# Side-chain changes in a minibinder against Rheinheimera CheD

The target was the probable chemoreceptor glutamine deamidase CheD from Rheinheimera.

Target sequence: MVRPVAPPHVIDMFLQPGEWLIADRDCRIRTLLGSCVSFTCWHAAARIGGMTHFLLPAASAAATELAPGRYADSGLSAMLSDLEKLGLKKNQLQVKIFGGACMFSGKIAQTRQIGQQNIAAARQLIVHHGLNCVAEHVGGFHHRNLIFEVWSGQVWLKQVKND

Starting binder sequence: MRASLEIERRRSGDTTTFEFRFISDGIERVFSISARQDGNTIIIDYISGWSRLSPRERREFRRLLERAARRLSRYFRRIFRVIGANV

The two are predicted to dock like this:
Amino acid sequence: MVRPVAPPHVIDMFLQPGEWLIADRDCRIRTLLGSCVSFTCWHAAARIGGMTHFLLPAASAAATELAPGRYADSGLSAMLSDLEKLGLKKNQLQVKIFGGACMFSGKIAQTRQIGQQNIAAARQLIVHHGLNCVAEHVGGFHHRNLIFEVWSGQVWLKQVKND
Amino acid sequence: MRASLEIERRRSGDTTTFEFRFISDGIERVFSISARQDGNTIIIDYISGWSRLSPRERREFRRLLERAARRLSRYFRRIFRVIGANV
């Protein structure tokens, strides 16, 4: 298998919480996740992809209309719609999910937490949309630094260490 | 169709900032984006004011943006392609 080579001039973008981005093979997208969750969607033939960064599973219709990227369903749906308008169908995407860390420890970690709620929402949406989820890296107790290289579809991940 | 797009470019060192003034149906939207060159990497910072357009506004904006992009270097045309994909 031949690894795709990085473009001679990389376009680097940082994905803020509550946003989603569409990018092509000249791009990489970075983000930082705590309890939030990201989908990465990648179309191998086109070398086009998208990335979300949602904060909460759901909200009221009014809140969703104002800031759709903040919520799992509306953020994913908006990104998938953007990809479909480029001619990229849902069943052609390689999807990955990341994040959903628990930012508490000890006995508090046993209570229901937003990170686990976000993971559950993401998994339900994978099933609902019939998406090809090819990888997960979710849960745990540490922030994740992600780099999504759209030219290759690779997602590089670094967690905070206790050293 | 009564849409217009004005683009102002300002350079400061290695950073170029584009300000977009988009008018459609009498409503003005103003937002900006910065591109900083760092060796072989173009770093895009999103600035306050960025918002999603309606499907009709998006089509109008992309058409006007593509026309404006024809006058830019290959370097900045790629940046405008990314902007158009994300409005």

All structures and binding effects here are predictions, as none of these binders was made or assayed.

## N40H/R52Y/R81Q/A85D

In the binder's loops, Asn40 shared a backbone hydrogen bond with target Val10, and Arg52 lay against target Trp20. On its second helix, Arg81 formed salt bridges with target Asp24 and Asp26, and Ala85 touched target Ile22.

The candidate ranked far worse, with no reliable pose. Removing a positive charge and adding a negative one near the target's aspartates may have contributed.

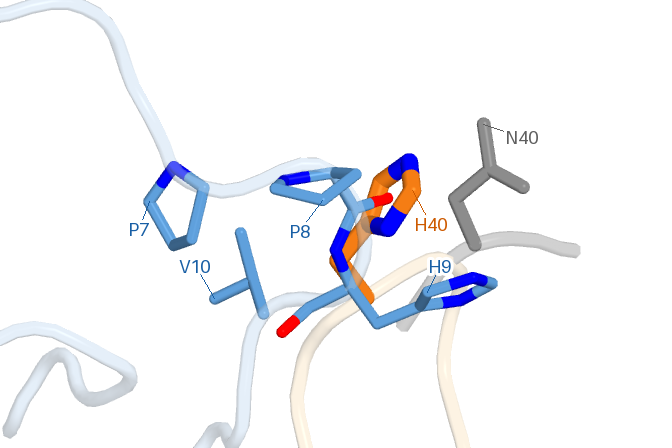
N40H overlaid on the earlier pose near target His9 and Val10, with the old side chain gray, the new one orange and target residues blue. Only one of the repeated predictions is pictured each time, with dashes for its possible hydrogen bonds; the text follows the consensus of the predictions, so the two can differ.

## N40R/R58H/L72E/G84A

Binder Asn40 was replaced alongside Arg58, a first-helix residue that paired with target Asp82 but sat near the like-charged Lys85. Binder Leu72 and Gly84 had no lasting target contacts.

This combination was predicted to be highly beneficial and became the working design. Arg40 kept the backbone bond and also rested on target His9, while His58 only grazed target Lys85 and Leu86. Glu72 and Ala84 stayed clear. Binder Leu53 gained a backbone hydrogen bond to target Lys85, and binder Val82 lost target Met13. The His9 contact and reduced repulsion were plausible causes, though neither was isolated.

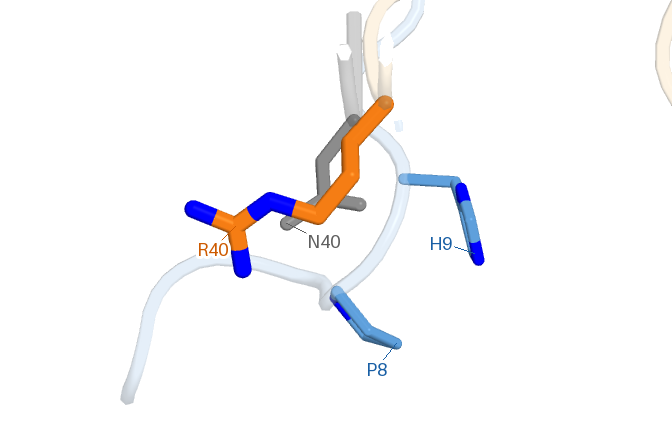
N40R beside target Pro8 and His9.

## I43R/A85R/V87S

Binder Ile43, on the fourth strand, brushed target Asp12. Binder Ala85 met target Ile22, and the terminal Val87 hydrogen-bonded through its backbone to target Lys85.

The candidate ranked far below the working design and had no dependable pose. Arginine may have suited the nonpolar Ile22 poorly, but either other change could have been responsible.

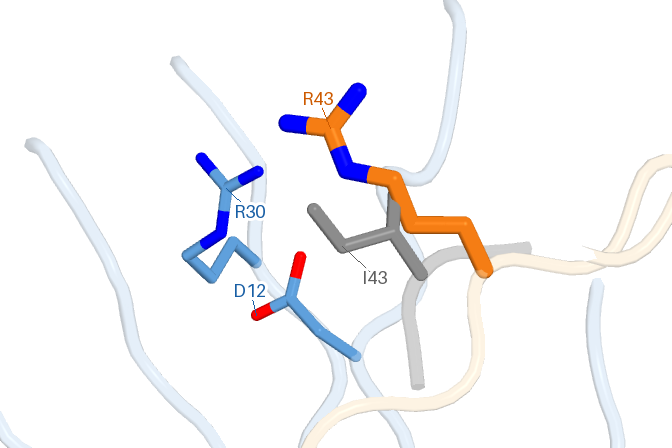
I43R overlaid on the earlier pose near target Asp12 and Arg30.

## I42V/I44V/W50F/R52Q

The binder's Ile42 and Ile44 paired by backbone with target Val10 and Asp12; both touched target Ile11, and Ile44 also reached Met13. Binder Trp50 covered target Trp20 and Leu21, while Arg52 contacted target Trp20 and Asp82.

The set was predicted to be neutral and was not kept. Both valines preserved the strand pairing, although Val44 lost Ile11. Phe50 retained only Leu21, and Gln52 disengaged. New hydrogen bonds, from binder Ser51 to target Asp82 and binder Arg78 to the target His9 backbone, may have compensated.

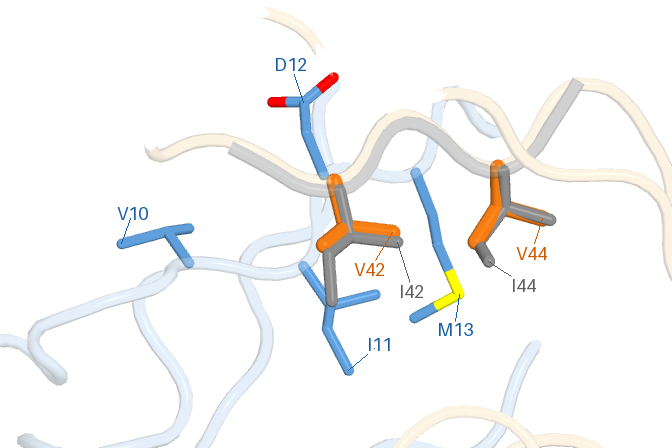
I42V/I44V along target Val10, Ile11, Asp12 and Met13.

## R62L/V82M/N86R

Binder Arg62 skimmed target Leu86, and binder Val82 rested on target Ile11. Binder Asn86 lay against target Ile22 and hydrogen-bonded to its backbone.

A much weaker binder was expected. No pose was trustworthy, so the loss of asparagine's short polar link remained only a possible cause.

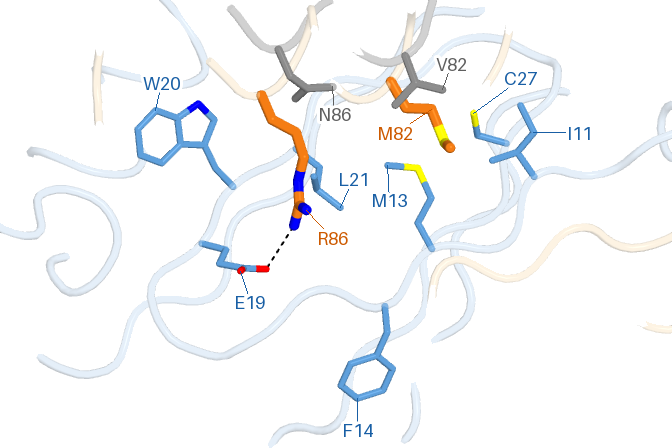
V82M/N86R near target Ile11, Met13, Trp20 and Leu21.

## R40L/L53E/S54Y

Binder Arg40 engaged target His9 and Val10. Binder Leu53 made its backbone bond to target Lys85, which the neighbouring Ser54 touched lightly.

These changes were predicted to be strongly deleterious. Leu40 kept Val10 but lost His9, and neither Glu53 nor Tyr54 held the target. Binder Val82 moved from target Ile11 to Met13, and binder Arg78 gained a salt bridge with target Asp26. The lost contacts apparently outweighed the gains.

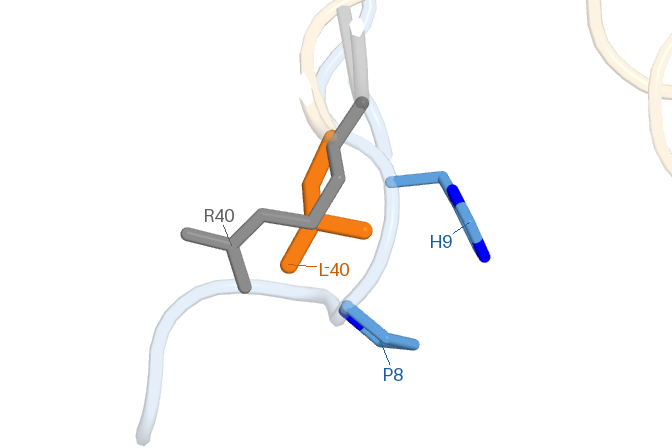
R40L beside target Pro8 and His9.

## R40S/I42V/W50F/P55G

Binder Arg40 and Ile42 lined the target's His9 to Asp12 stretch. Binder Trp50 lay on target Trp20 and Leu21, and Pro55 just reached target Lys85.

The candidate ranked far worse and lacked a convincing pose. Since I42V/W50F had been tolerated in another combination, suspicion fell on the short Ser40 or on a flexible glycine in the first helix.

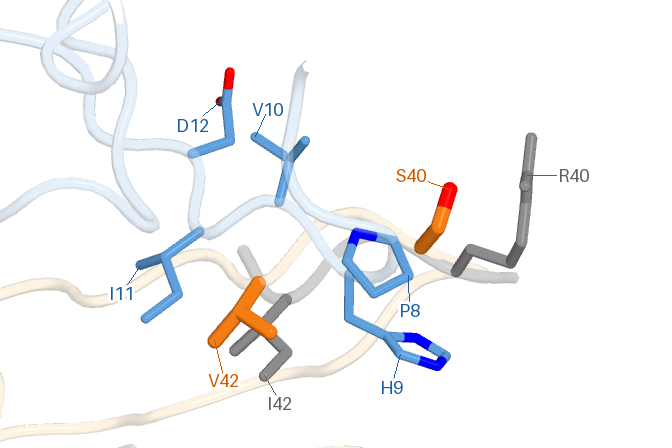
R40S/I42V overlaid on the earlier pose along target Pro8 to Asp12.

## R40K

Binder Arg40, which rested on target His9 and bonded to the Val10 backbone, was changed alone.

The predicted effect was neutral, and arginine stayed. Lysine preserved both contacts and added a backbone hydrogen bond to His9, suggesting that either long, basic side chain could serve.

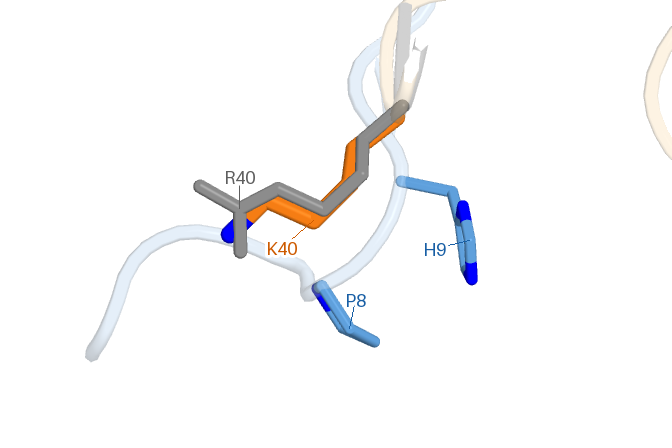
R40K beside target Pro8 and His9.

## I44P

Binder Ile44 touched target Ile11 and Met13 and paired with the Asp12 backbone.

Proline was predicted to be severely deleterious. The pose shifted, Pro44 retained only Ile11, and binder Val82 lost that same target residue. Proline has no amide hydrogen to donate, which probably broke the strand pairing.

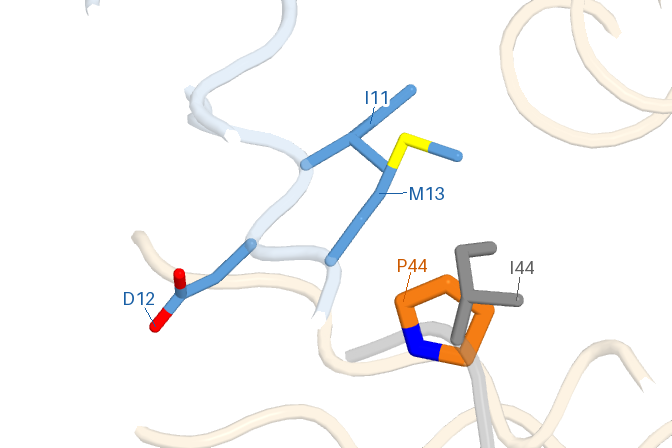
I44P beside target Ile11, Asp12 and Met13.

## I42V/I43L/R52T/L53H

Binder Ile42 and Ile43 ran along target Val10 to Asp12. Binder Arg52 contacted target Trp20 and Asp82, and Leu53 bonded to target Lys85.

The ranking fell sharply, and the binder docked differently. Val42 paired with target Gln159, Leu43 met target Trp156 and Lys158, and Thr52 hydrogen-bonded to target Arg123 and Glu136; His53 was unengaged. Altering both loop contacts may have destabilized the original pose.

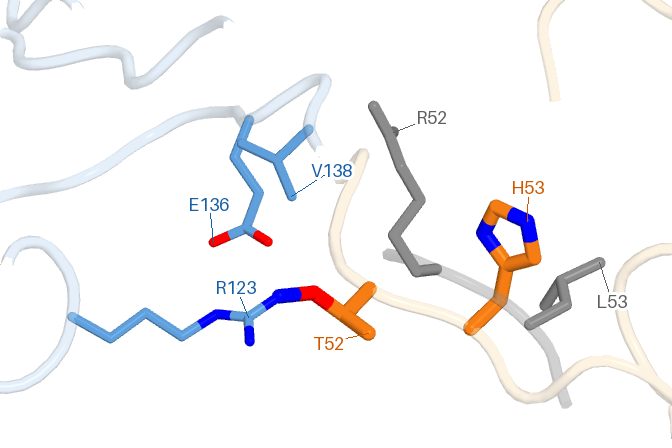
R52T/L53H near target Arg123, Glu136 and Val138, with the earlier binder superimposed.

## V87P

The backbone of binder Val87 hydrogen-bonded to target Lys85.

This single change ranked far worse, leaving no credible pose. Proline's ring may have constrained the chain end so that the bond could not form.

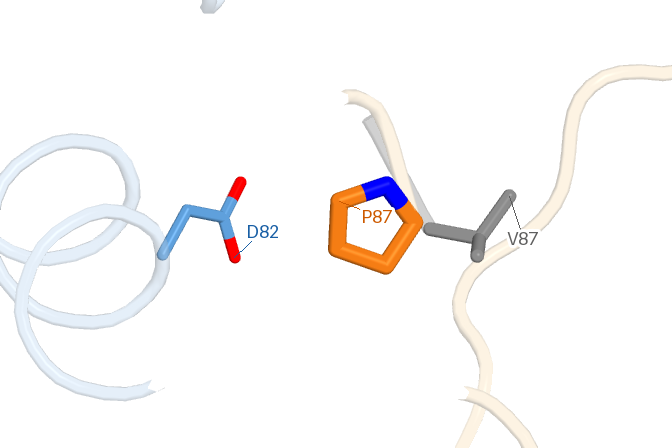
V87P near target Asp82.

## R52M/L53S/R62V/N86Y

Binder Arg52 held target Trp20 and Asp82, Leu53 held target Lys85, and Arg62 grazed target Leu86. Binder Asn86 bonded to target Ile22.

The candidate was expected to bind far more weakly, and its placement was uncertain. Methionine could not form the salt bridge, and tyrosine was probably too large to mimic asparagine, but the causes could not be separated.

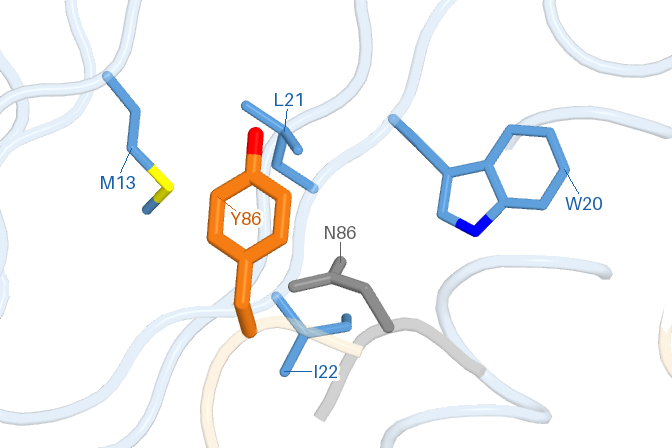
N86Y overlaid on the earlier pose near target Met13, Trp20, Leu21 and Ile22.

## I44W/W50M/R52H/L53E

Binder Ile44 lay along target Ile11 to Met13. The loop residues Trp50, Arg52 and Leu53 together contacted target Trp20, Leu21, Asp82 and Lys85.

Again the predicted effect was strongly deleterious, without a reliable pose. Tryptophan may have crowded the paired strands, although the remodelled loop was also suspect.

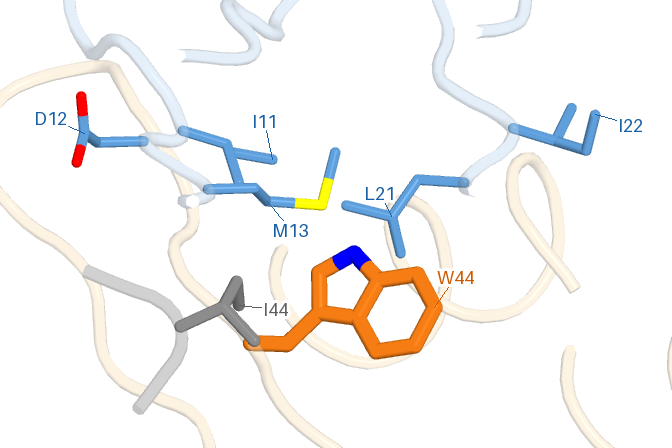
I44W overlaid on the earlier pose near target Ile11, Met13, Leu21 and Ile22.

## R40T/I44L/R52K/V87E

Binder Arg40 and Ile44 flanked the pairing with target His9 to Met13, while Arg52 and Val87 reached target Asp82 and Lys85, respectively.

The candidate ranked about level and was not adopted. Its pose differed: Thr40 bonded to target Lys96, Gln154 and Val155, and Leu44 paired with target Leu157 and Gln159. Glu87 met target Arg30 and Lys158, and Lys52 was unengaged. The tie therefore said little about the original site.

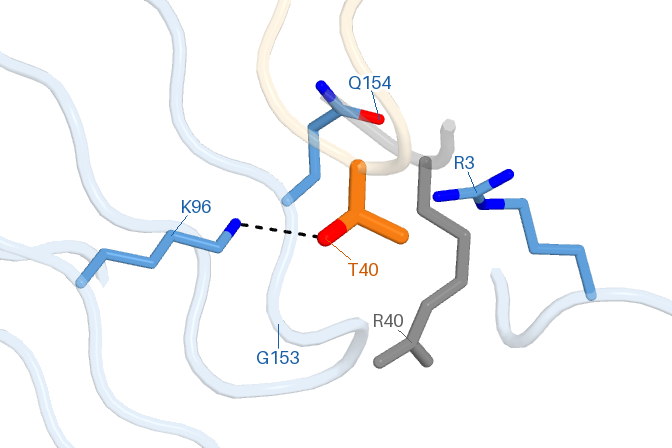
R40T near target Lys96, Gly153 and Gln154, with the earlier binder superimposed.

## A85L

Binder Ala85, on the second helix, touched only target Ile22.

Leucine was predicted to be beneficial and entered the working design. It kept Ile22 and extended to target Ala23, Asp24 and Leu86, probably filling a largely nonpolar space that alanine left open. The charged replacements here had both belonged to poorly ranked candidates.

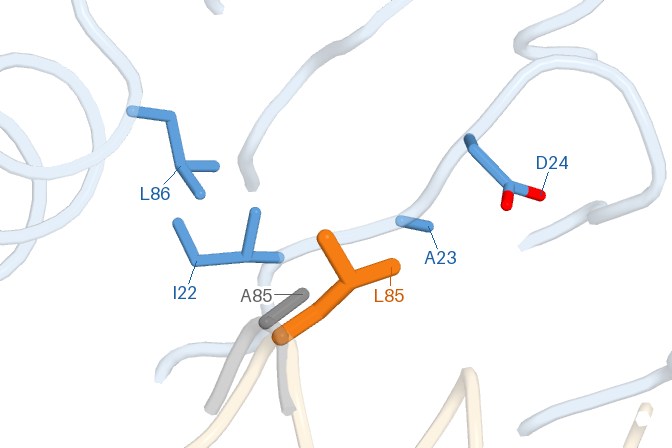
A85L among target Ile22, Ala23, Asp24 and Leu86.

## I44V/W50D/P55L

Binder Ile44 still lay along target Ile11 to Met13. Binder Trp50 now rested on target Glu19 and Trp20, and Pro55 on target Lys85.

The candidate ranked better, and all three changes were carried forward. Val44 kept Asp12 and Met13 but lost Ile11, Asp50 made no lasting contact, and Leu55 lay against Lys85. These contacts did not explain the gain.

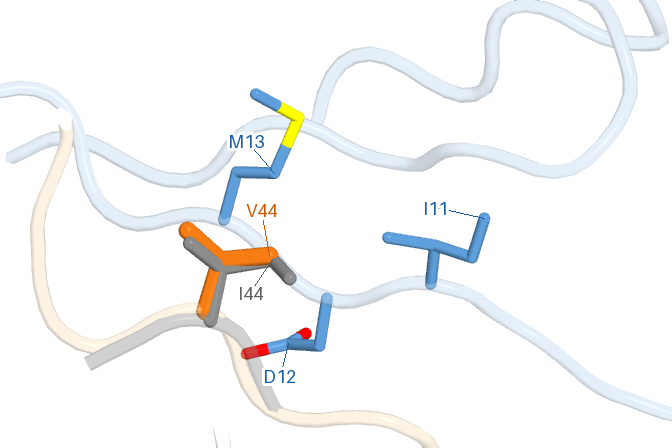
I44V beside target Ile11, Asp12 and Met13.

## L55I/R78W/V82Y

Binder Leu55 touched target Lys85. On the second helix, Arg78 lay against target His9 and Val82 against target Ile11.

A weaker binder was expected. Ile55 and Trp78 kept their partners, while Tyr82 added target Met13, Ala23, Asp24 and Cys27, hydrogen-bonding to Asp24. Binder Arg40 regained its bond to target Val10 and His58 settled on target Lys85, but Arg52 no longer packed against target Asp82. The broader contact brought no advantage, perhaps because the aromatic rings strained the fit.

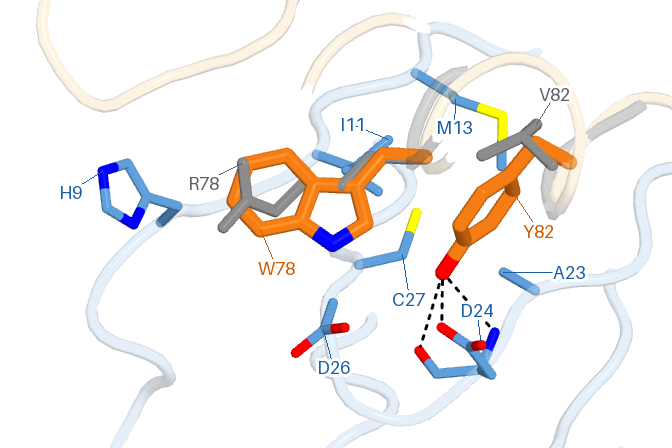
R78W/V82Y near target His9, Ile11, Met13, Asp24 and Cys27.

## I42M/L55A/V82L

Binder Ile42 paired with target Val10 and Asp12 and, like binder Val82, touched target Ile11. Binder Leu55 rested on target Lys85.

The predicted effect was neutral, so the working design stood. Met42 preserved its contacts, Ala55 only brushed Lys85, and Leu82 switched to target Met13. Binder Arg52 again lost its packing against target Asp82. These positions appeared to tolerate moderate nonpolar variation.

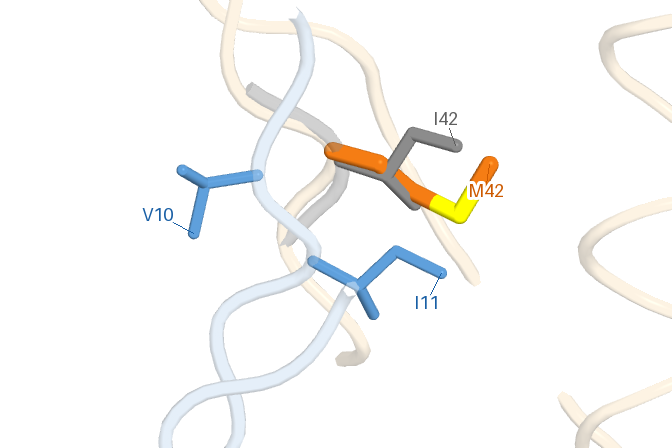
I42M beside target Val10 and Ile11.

## The final design

The best design carried N40R/I44V/W50D/P55L/R58H/L72E/G84A/A85L. It ranked far better than the starting binder, with a confidently predicted interface.

Final binder sequence: MRASLEIERRRSGDTTTFEFRFISDGIERVFSISARQDGRTIIVDYISGDSRLSLREHREFRRLLERAARRESRYFRRIFRVIALNV

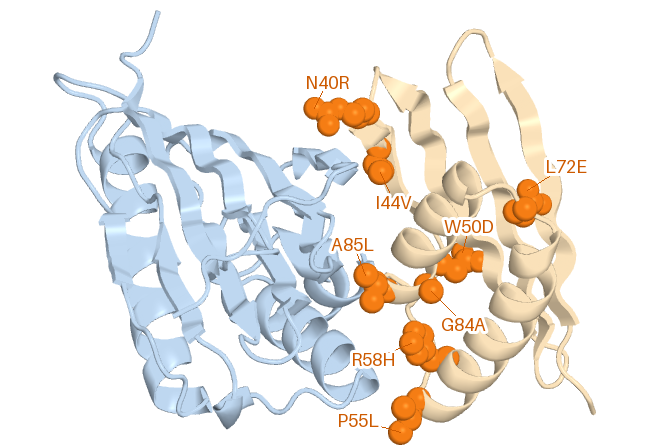
The final complex, with the target pale blue, the binder pale orange and the changed side chains as orange spheres.

## What the target asks of a binder

The predictions favored a binder strand paired with target Val10 and Asp12, with medium-sized nonpolar side chains at binder positions 42 and 44 against target Ile11 and Met13. Arginine or lysine suited position 40, beside target His9.

On the binder's second helix, they favored leucine at 85 against target Ile22 and Leu86, the clearest gain from a single change, and a modest aliphatic residue at 82. The best design also retained Arg78 on target His9, Arg81 between target Asp24 and Asp26, and Asn86 at the target Ile22 backbone, though none was tested alone.

Along the target's helix, the favored arrangement had binder Arg52 paired with Asp82, and the backbones of binder Leu53 and Val87 bonded to Lys85. Tryptophan at binder position 50 was dispensable.

Proline at binder position 44 or 87 was the clearest thing to avoid. Charge at 85, tryptophan at 44, tyrosine at 82 and replacement of Leu53 or Asn86 were also disfavored, but only in combination with other changes.